User: The target is the putative isomerase YddE: MKQYIVDAFTDRVFSGNPAAVCVMESFPDEGIMKSIAAENNLSETAFAVKENGRYHLHWFTPKSEIDFCGHATLAASYVLFNYFEKDAEKLDFHGKRGDFSVSRDADMIKMYFPAYKLEHIEITETMIDALGTIPLAAYKDRDILFVLRDESEVRDLQPDMSLLSQLDGACIAVTAKGTDYDCVSRVFAPSVGVNEEPVTGSTHCMIVPYWCKRMNRSSITAFQASQRTGILYCEYSDDTVCVSGKAALFSVNEIVGL
The starting nanobody, numbered sequentially like the target, is: QVQLVESGGGLVQAGGSLRLSCAASGRMDGIAFMGWFRQAPGKERDIVAAIELEDDEPYYADSVKGRFTISRDNAKNTVYLQMNSLKPEDTAVYYCNAHDSRRSRGKRNSSWGQGTQVTVSS

A model of the two together, with the target as the first chain:
């Protein structure tokens, strides 16, 4: 079985968010897919089968199947566009949450999501203690977004992961205006066992509307300043966020011993 | 290490004004911010206003912007909170806080006063 390892949201290997991608003629047993994802031990493994002119897509963490993964969908789309559907500019997918599409523009892979709401929240003692600083503002939806003073404060932050895990948000993001990019962010998810995310597409559904409104612009380039780094090219219009990125192929592997 | 003493709370009618004072003593090196938090019954302490000691840059919670003013007297190591146009929703225990920039862990990064009650009657 052939497997592709792809770094999502980057134009070079060793950056971005790595995902494994398996493209196959039929799905193996669910237990086999779960075992492959555990063996890979990457953030996610995506499995794709072509069915009636579209791709059925499954995403697995090392522990379990999940309903959707943005960076693994970008990685899978990269493999499909470059090796299976070379003339296509759009891919149609069936996933656990229903049907969706991914498009490309040259080497840019584009995905569309509903924007998160920006509900302003009060800044509590626990938030300040978790961050080690007073943020300029705080917003909540599924995630919590903290606005910091500048890019250096974002890059230098060393939050208390135990206190961050007490906050009521799936992901905890910090953001500031960037110097080389329109904005710079970092994303933490200690409550789910991931202290810092390499690159997080979903939380940009909150980050992007914030900066687009503040800058009075419909498009921005976002930098996620994790150790691996990542670049997201984003647009905001009509309560929809377009999250786009490049990908880099790290390896093509043959799985043997099945 | 830093000791904080608040004063100036009390009972006031809605629309009235109060001025809180916070005198700091002890070791001030490494303190990044001084400011005010408030705690309503059954809730966590929320920030009200803060001032950066390096450049006097103020921060205000949205709920108090335009009504409250934070200031500092460096010679006395004292921070003031002028509270105007007070509302019943401002009723809380107000705590002075000094935040130490050297630590990232919880309450060990902060010194707290004993608190002063502000009650705004309608």
């Amino acid at each position: 079985m052939k497997q592709y390892i792809v770094d999502a949201f980057t134009d070079r290997v060793f950056s971005g968010n790595p995902a494994a991608v398996c493209v196959m003629e039929s799905f193996p047993d669910e237990g086999i897919m779960k075992s492959i994802a555990a063996e890979n031990n990457l953030s996610e493994t995506a499995f794709a089968v072509k069915e009636n002119g579209r791709y059925h897509l499954h995403w697995f963490t090392p522990k379990s199947e999940i309903d959707f993964c943005g960076h693994a969908t970008l990685a899978a789309s990269y493999v499909l566009f470059n090796y299976f559907e070379k003339d296509a500019e759009k891919l149609d997918f069936h996933g656990k949450r229903g049907d969706f599409s991914v498009s490309r523009d040259a080497d840019m892979i584009k995905m569309y999501f509903p924007a998160y709401k920006l509900e302003h929240i009060e800044i509590t003692e626990t938030m300040i203690d978790a961050l080690g600083t007073i943020p300029l503002a705080a917003y909540k939806d599924r995630d919590i977004l903290f606005v910091l003073r500048d890019e250096s404060e974002v890059r230098d932050l060393q939050p208390d992961m135990s206190l961050l895990s007490q906050l009521d948000g799936a992901c905890i993001a910090v953001t500031a205006k960037g110097t080389d990019y329109d904005c710079v962010s970092r994303v933490f998810a200690p409550s789910v066992g991931v202290n810092e995310e390499p690159v997080t597409g979903s939380t940009h559904c909150m980050i992007v509307p914030y900066w687009c409104k503040r800058m009075n612009r419909s498009s921005i380039t976002a930098f996620q300043a994790s150790q691996r780094t990542g670049i997201l090219y984003c647009e905001y219009s009509d309560d929809t966020v377009c999250v786009s990125g490049k990908a880099a192929l790290f390896s093509v592997n043959e799985i043997v011993g099945l | 290490q830093v000791q904080l003493v608040e004063s100036g709370g009390g009972l006031v009618q809605a629309g009235g004004s109060l001025r809180l004072s916070c005198a700091a003593s002890g070791r001030m090196d490494g303190i990044a911010f001084m400011g005010w938090f408030r705690q309503a019954p059954g809730k966590e302490r929320d920030i009200v206003a803060a001032i950066e000691l390096e450049d006097d840059e103020p921060y205000y919670a949205d709920s108090v912007k335009g009504r409250f003013t934070i200031s500092r007297d460096n010679a006395k190591n004292t921070v003031y909170l002028q509270m105007n146009s007070l509302k019943p929703e401002d009723t809380a225990v107000y705590y002075c806080n000094a935040h130490d920039s050297r630590r990232s862990r919880g309450k060990r990064n902060s010194s707290w006063g004993q608190g002063t009650q502000v009650t705004v009657s309608s």

Expert: All structures and outcomes here are computed predictions, with no experiment to confirm them.

User: What does mutating the binder's Tyr59 to Asp do?

Expert: Predicted affinity falls sharply. Tyr59, in CDR2, rests against the target's Ile134 and Leu136, and the mutant cannot be placed reliably on the target. A short, charged side chain probably suits this hydrophobic patch poorly. The starting design remains the template.

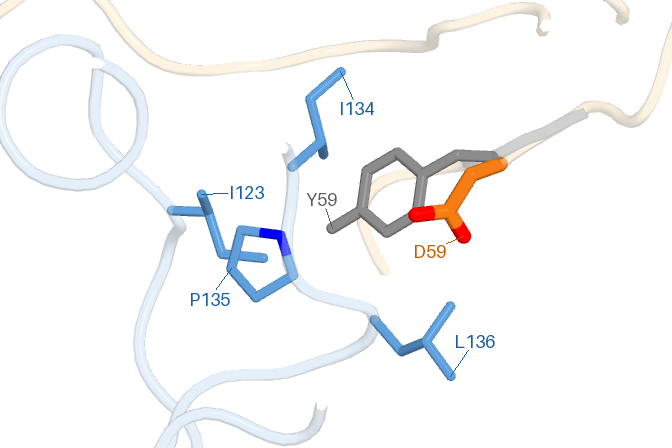
Tyr59 to Asp overlaid on the earlier pose, with the old side chain gray, the new one orange, and target Ile123, Ile134, Pro135 and Leu136 blue. The close-ups each come from a single predicted structure, whose polar contacts are dashed; the text follows the consensus of the predictions, so the two can differ.

User: What about Phe33 to Leu, in CDR1?

Expert: This mutant ranks far lower. Phe33 lies against target Ile134, whereas with Leu the binding arrangement becomes uncertain. Being hydrophobic is apparently not enough here.

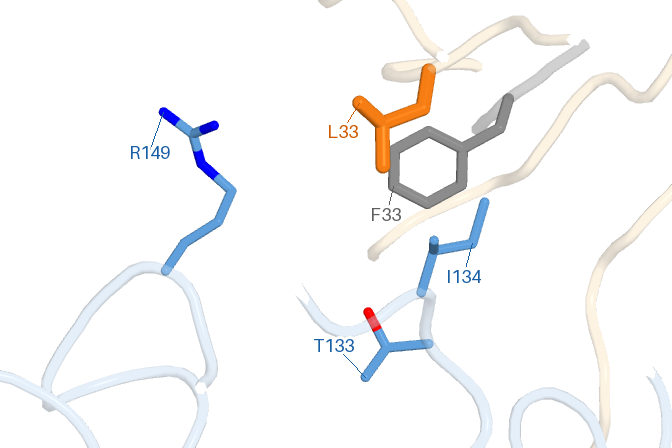
Phe33 to Leu, with target Thr133, Ile134 and Arg149.

User: And Phe33 to Gln?

Expert: The calculation strongly disfavors it. A polar amide replaces the ring that meets target Ile134, but no dependable pose emerges to show what Gln does there.

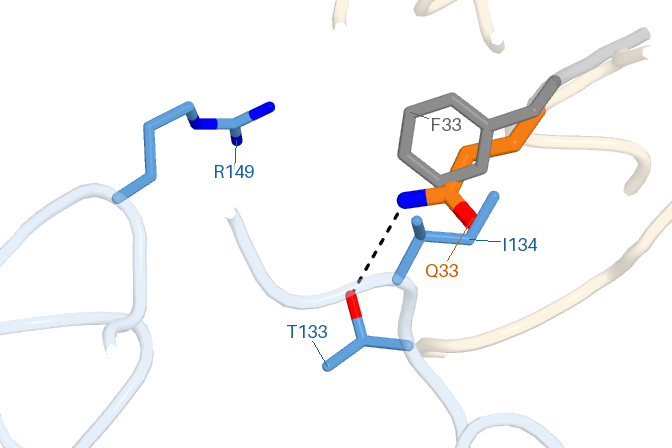
Phe33 to Gln, with target Thr133, Ile134 and Arg149.

User: How does His99 to Phe, in CDR3, fare?

Expert: Predicted affinity rises, and this mutant becomes the template. His99 only grazes target Ile128, while Phe99 settles against Ile134, so a nonpolar ring plausibly suits these isoleucines better. Elsewhere, binder Ser63 gains a hydrogen bond to target Glu122.

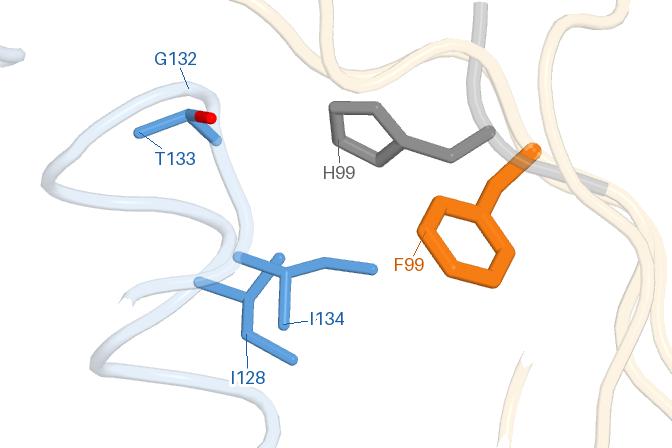
His99 to Phe, with target Ile128, Gly132, Thr133 and Ile134.

User: What happens with Arg102 to Gln, in the same loop?

Expert: It ranks lower than the template. Arg102 brushes target Gly132, and Gln makes no lasting contact. So faint a contact hardly explains the drop.

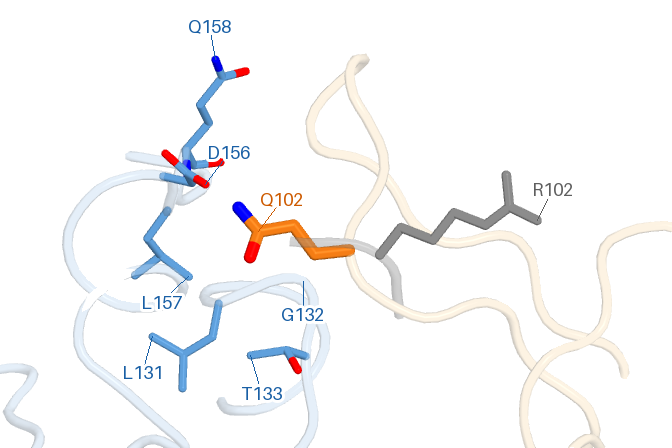
Arg102 to Gln, with target residues including Gly132, Thr133 and Asp156.

User: And Phe33 to His?

Expert: Predicted affinity falls. The smaller, more polar ring only skims target Ile134, where Phe makes fuller contact, though that loss may not be the cause.

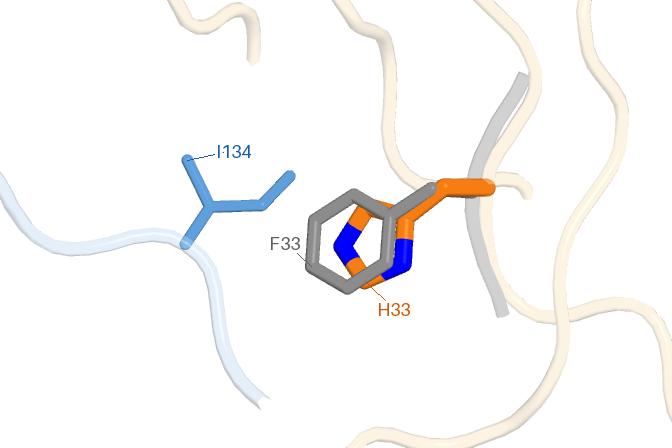
Phe33 to His, with target Ile134.

User: What does Arg105 to Lys do in CDR3?

Expert: The ranking is about unchanged, so the template keeps Arg. Arg105 scarcely reaches target Gln158, and Lys retains the charge without a consistent partner, suggesting that this contact matters little.

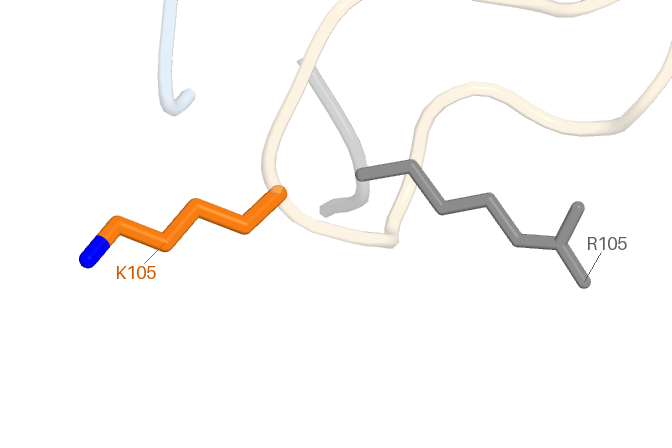
Arg105 to Lys, with no target residue near enough to draw.

User: How about Arg108 to Ser, also in CDR3?

Expert: It is disfavored by the calculation. Arg108 lies against target Ile128 and Asp129 and forms a salt bridge with the latter, which the short, neutral Ser hardly reaches. The pose also shifts: binder Phe99 moves from target Ile134 to Ile128 and Gly132, and binder Ser63 loses its hydrogen bond. The missing salt bridge and packing are likely contributors.

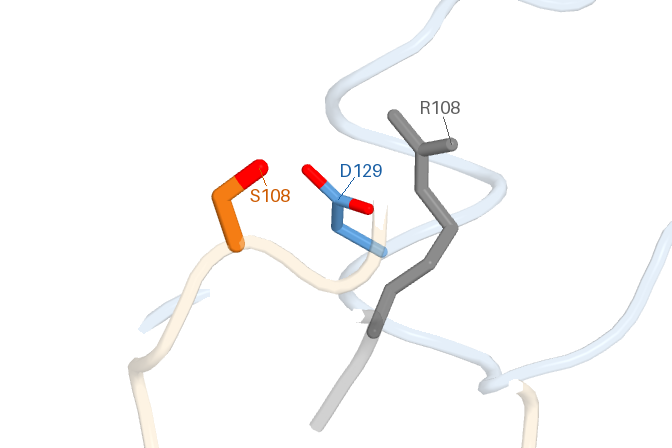
Arg108 to Ser, with target Asp129 and the earlier binder overlaid on the new pose.

User: And Arg102 to Tyr?

Expert: Predicted affinity holds about level, and the template stays. Tyr gives up the light touch on target Gly132, as Gln does, so neither that contact nor the positive charge seems essential.

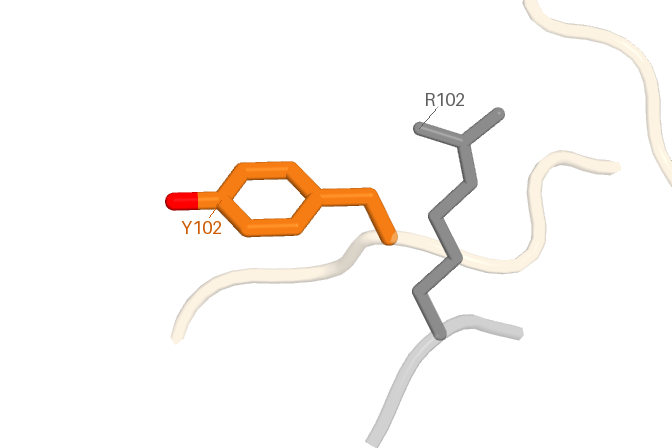
Arg102 to Tyr, with the earlier binder overlaid on the new pose and no target residue in drawing range.

User: What about Phe33 to Gly?

Expert: It ranks about the same, and Phe33 is retained. Gly has no stable target contact, and binder Arg108 stops packing against target Asp129. The contacts do not explain why removing the side chain is tolerated when Leu, Gln and His are not, although the Leu and Gln mutants come from a template without Phe99.

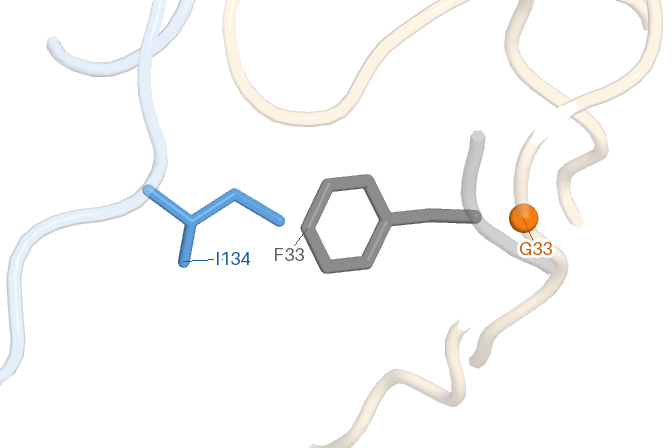
Phe33 to Gly, with target Ile134.

User: How does Arg108 to Ile compare?

Expert: Predicted affinity falls. Ile meets target Gly132 instead of Ile128 and Asp129. In the shifted pose, binder Arg45 gains packing against target Glu125, and binder Phe99 trades Ile134 for Ile128 and Gly132. Ser and Ile both forfeit the salt bridge, which suggests that charge pairing helps this template.

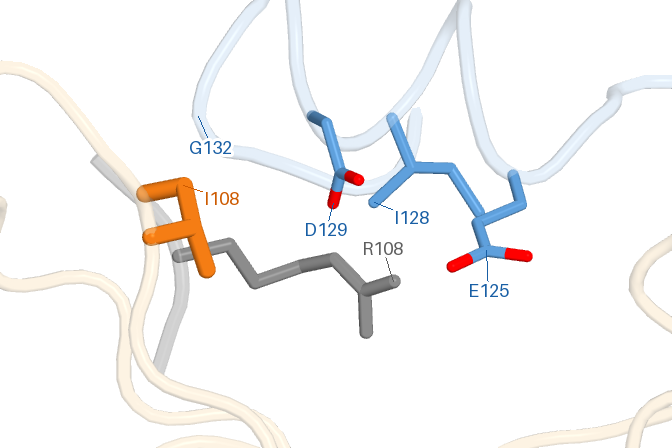
Arg108 to Ile, with target Glu125, Ile128, Asp129 and Gly132.

User: And Phe99 to Leu?

Expert: The mutant ranks far lower. Leu still sits against target Ile134, and binder Arg108 even adds a contact with target Gly132, so the contacts leave the drop unexplained. The broad aromatic ring may fill this space better than a branched chain.

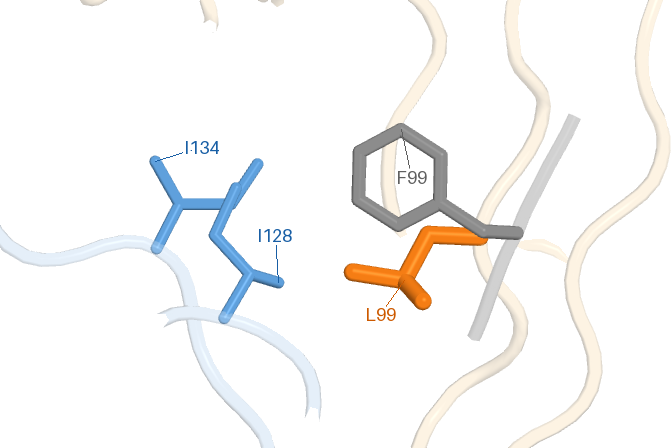
Phe99 to Leu, with target Ile128 and Ile134.

User: What does Glu52 to Tyr do in CDR2?

Expert: The calculation favors it, and Tyr52 joins Phe99 in the template. A salt bridge to target Arg149 gives way to glancing contacts with Thr133 and Ile134. The pose shifts, bringing binder Arg45 against target Glu125 and moving binder Phe99 from Ile134 to Ile128 and Gly132, while binder Ser63 loses its bond to target Glu122. The gain may reflect the overall fit, but similar shifts accompany the disfavored Arg108 mutations, so the shift alone cannot account for it.

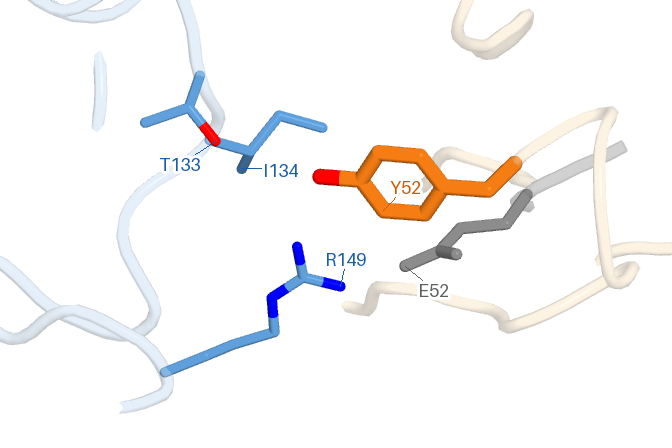
Glu52 to Tyr, with target Thr133, Ile134 and Arg149.

User: And Asp56 to Gly, in the same loop?

Expert: The calculation shows no real preference, so Asp stays. Neither residue engages the target consistently.

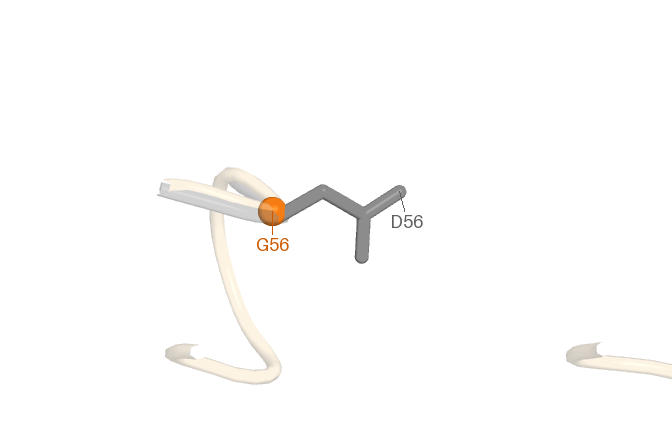
Asp56 to Gly, with no target residue close enough to show.

User: What about Arg102 to Pro?

Expert: Predicted affinity falls steeply. Arg102 has no lasting target contact in this template, and Pro merely grazes target Gly132. Proline restricts the backbone and removes its amide hydrogen, so it may distort CDR3.

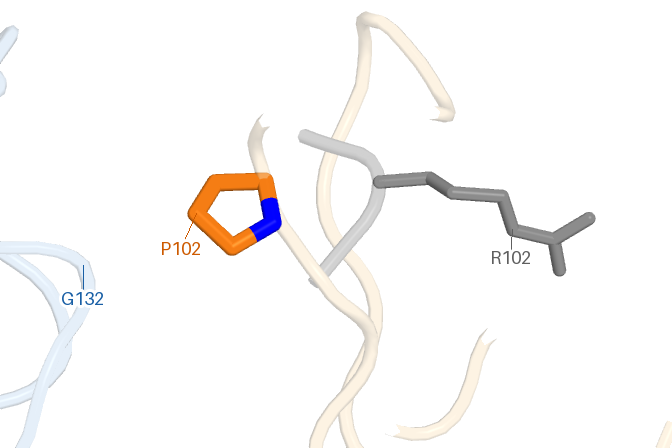
Arg102 to Pro, with target Gly132.

User: How does Met28 to Leu, in CDR1, fare?

Expert: It ranks roughly level with the template and is not carried forward. One hydrophobic side chain replaces another, and neither holds a contact with the target.

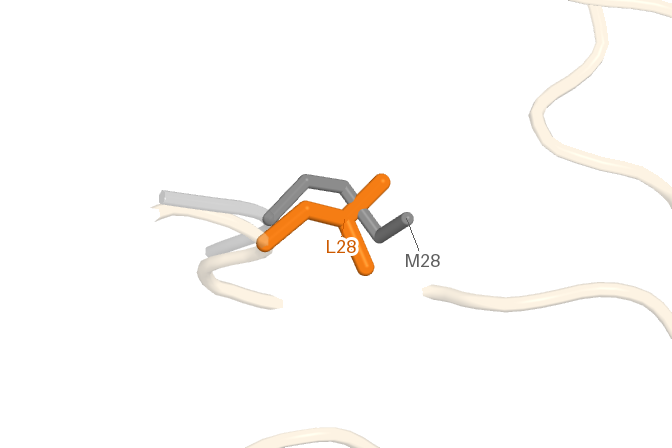
Met28 to Leu, with no target residue in drawing range.

User: And Asp100 to Tyr, in CDR3?

Expert: Predicted affinity is essentially unchanged, and the template keeps Asp. Neither side chain has a steady target partner. Binder Phe33, Phe99 and Arg103 gain contacts with target Ile128, Asp129 and Gly132 respectively, without evident benefit.

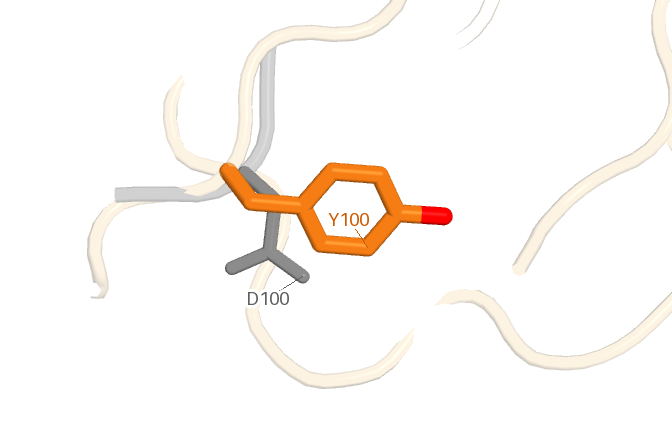
Asp100 to Tyr, with no target residue near enough to draw.

User: Which design ranks highest overall?

Expert: The one combining His99 to Phe with Glu52 to Tyr ranks far above the start, and its interface is predicted with confidence. Its sequence is: QVQLVESGGGLVQAGGSLRLSCAASGRMDGIAFMGWFRQAPGKERDIVAAIYLEDDEPYYADSVKGRFTISRDNAKNTVYLQMNSLKPEDTAVYYCNAFDSRRSRGKRNSSWGQGTQVTVSS

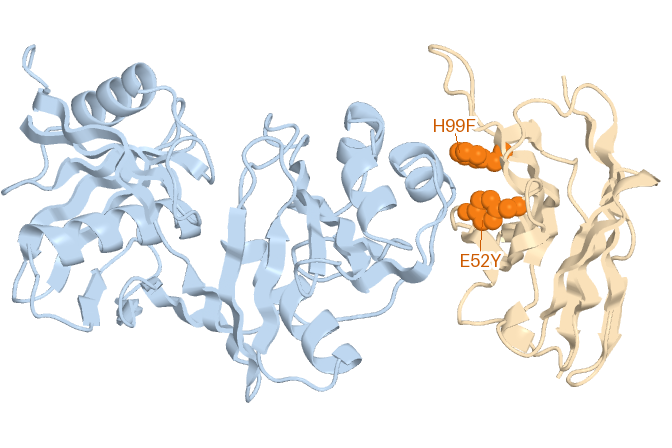
The final complex, with the target pale blue, the binder pale orange, and the Phe99 and Tyr52 side chains as orange spheres.

User: What does this target want from a binder?

Expert: The predictions favor hydrophobic cover for the target's Ile123, Ile128 and Ile134, supplied by binder Phe33, Phe37, Ile47, Tyr59 and Phe99. They prefer aromatic side chains at three binder positions: Phe over His or Leu at 99, Tyr over Asp at 59, and Tyr over Glu at 52, even at the cost of a salt bridge.

The framework carries much of the modelled interface, although no mutant tests it. Binder Arg45 forms a salt bridge with target Glu125, which binder Phe37 and Trp112 also contact. The backbones of binder Arg45 and Ile47 pair with those of target Glu125 and Ile123, while binder Glu44 and Asp62 hydrogen-bond to target Thr126 and His120.

Near target Asp129, the predictions favor Arg over Ser or Ile at binder position 108. That comparison precedes Tyr52, however, and in the final model it is binder Arg103 that bonds to the Asp129 backbone. They also argue against Leu, Gln or His at binder position 33 and Gln or Pro at 102, while tolerating Gly33, Tyr102 and the mutations tried at 28, 56, 100 and 105.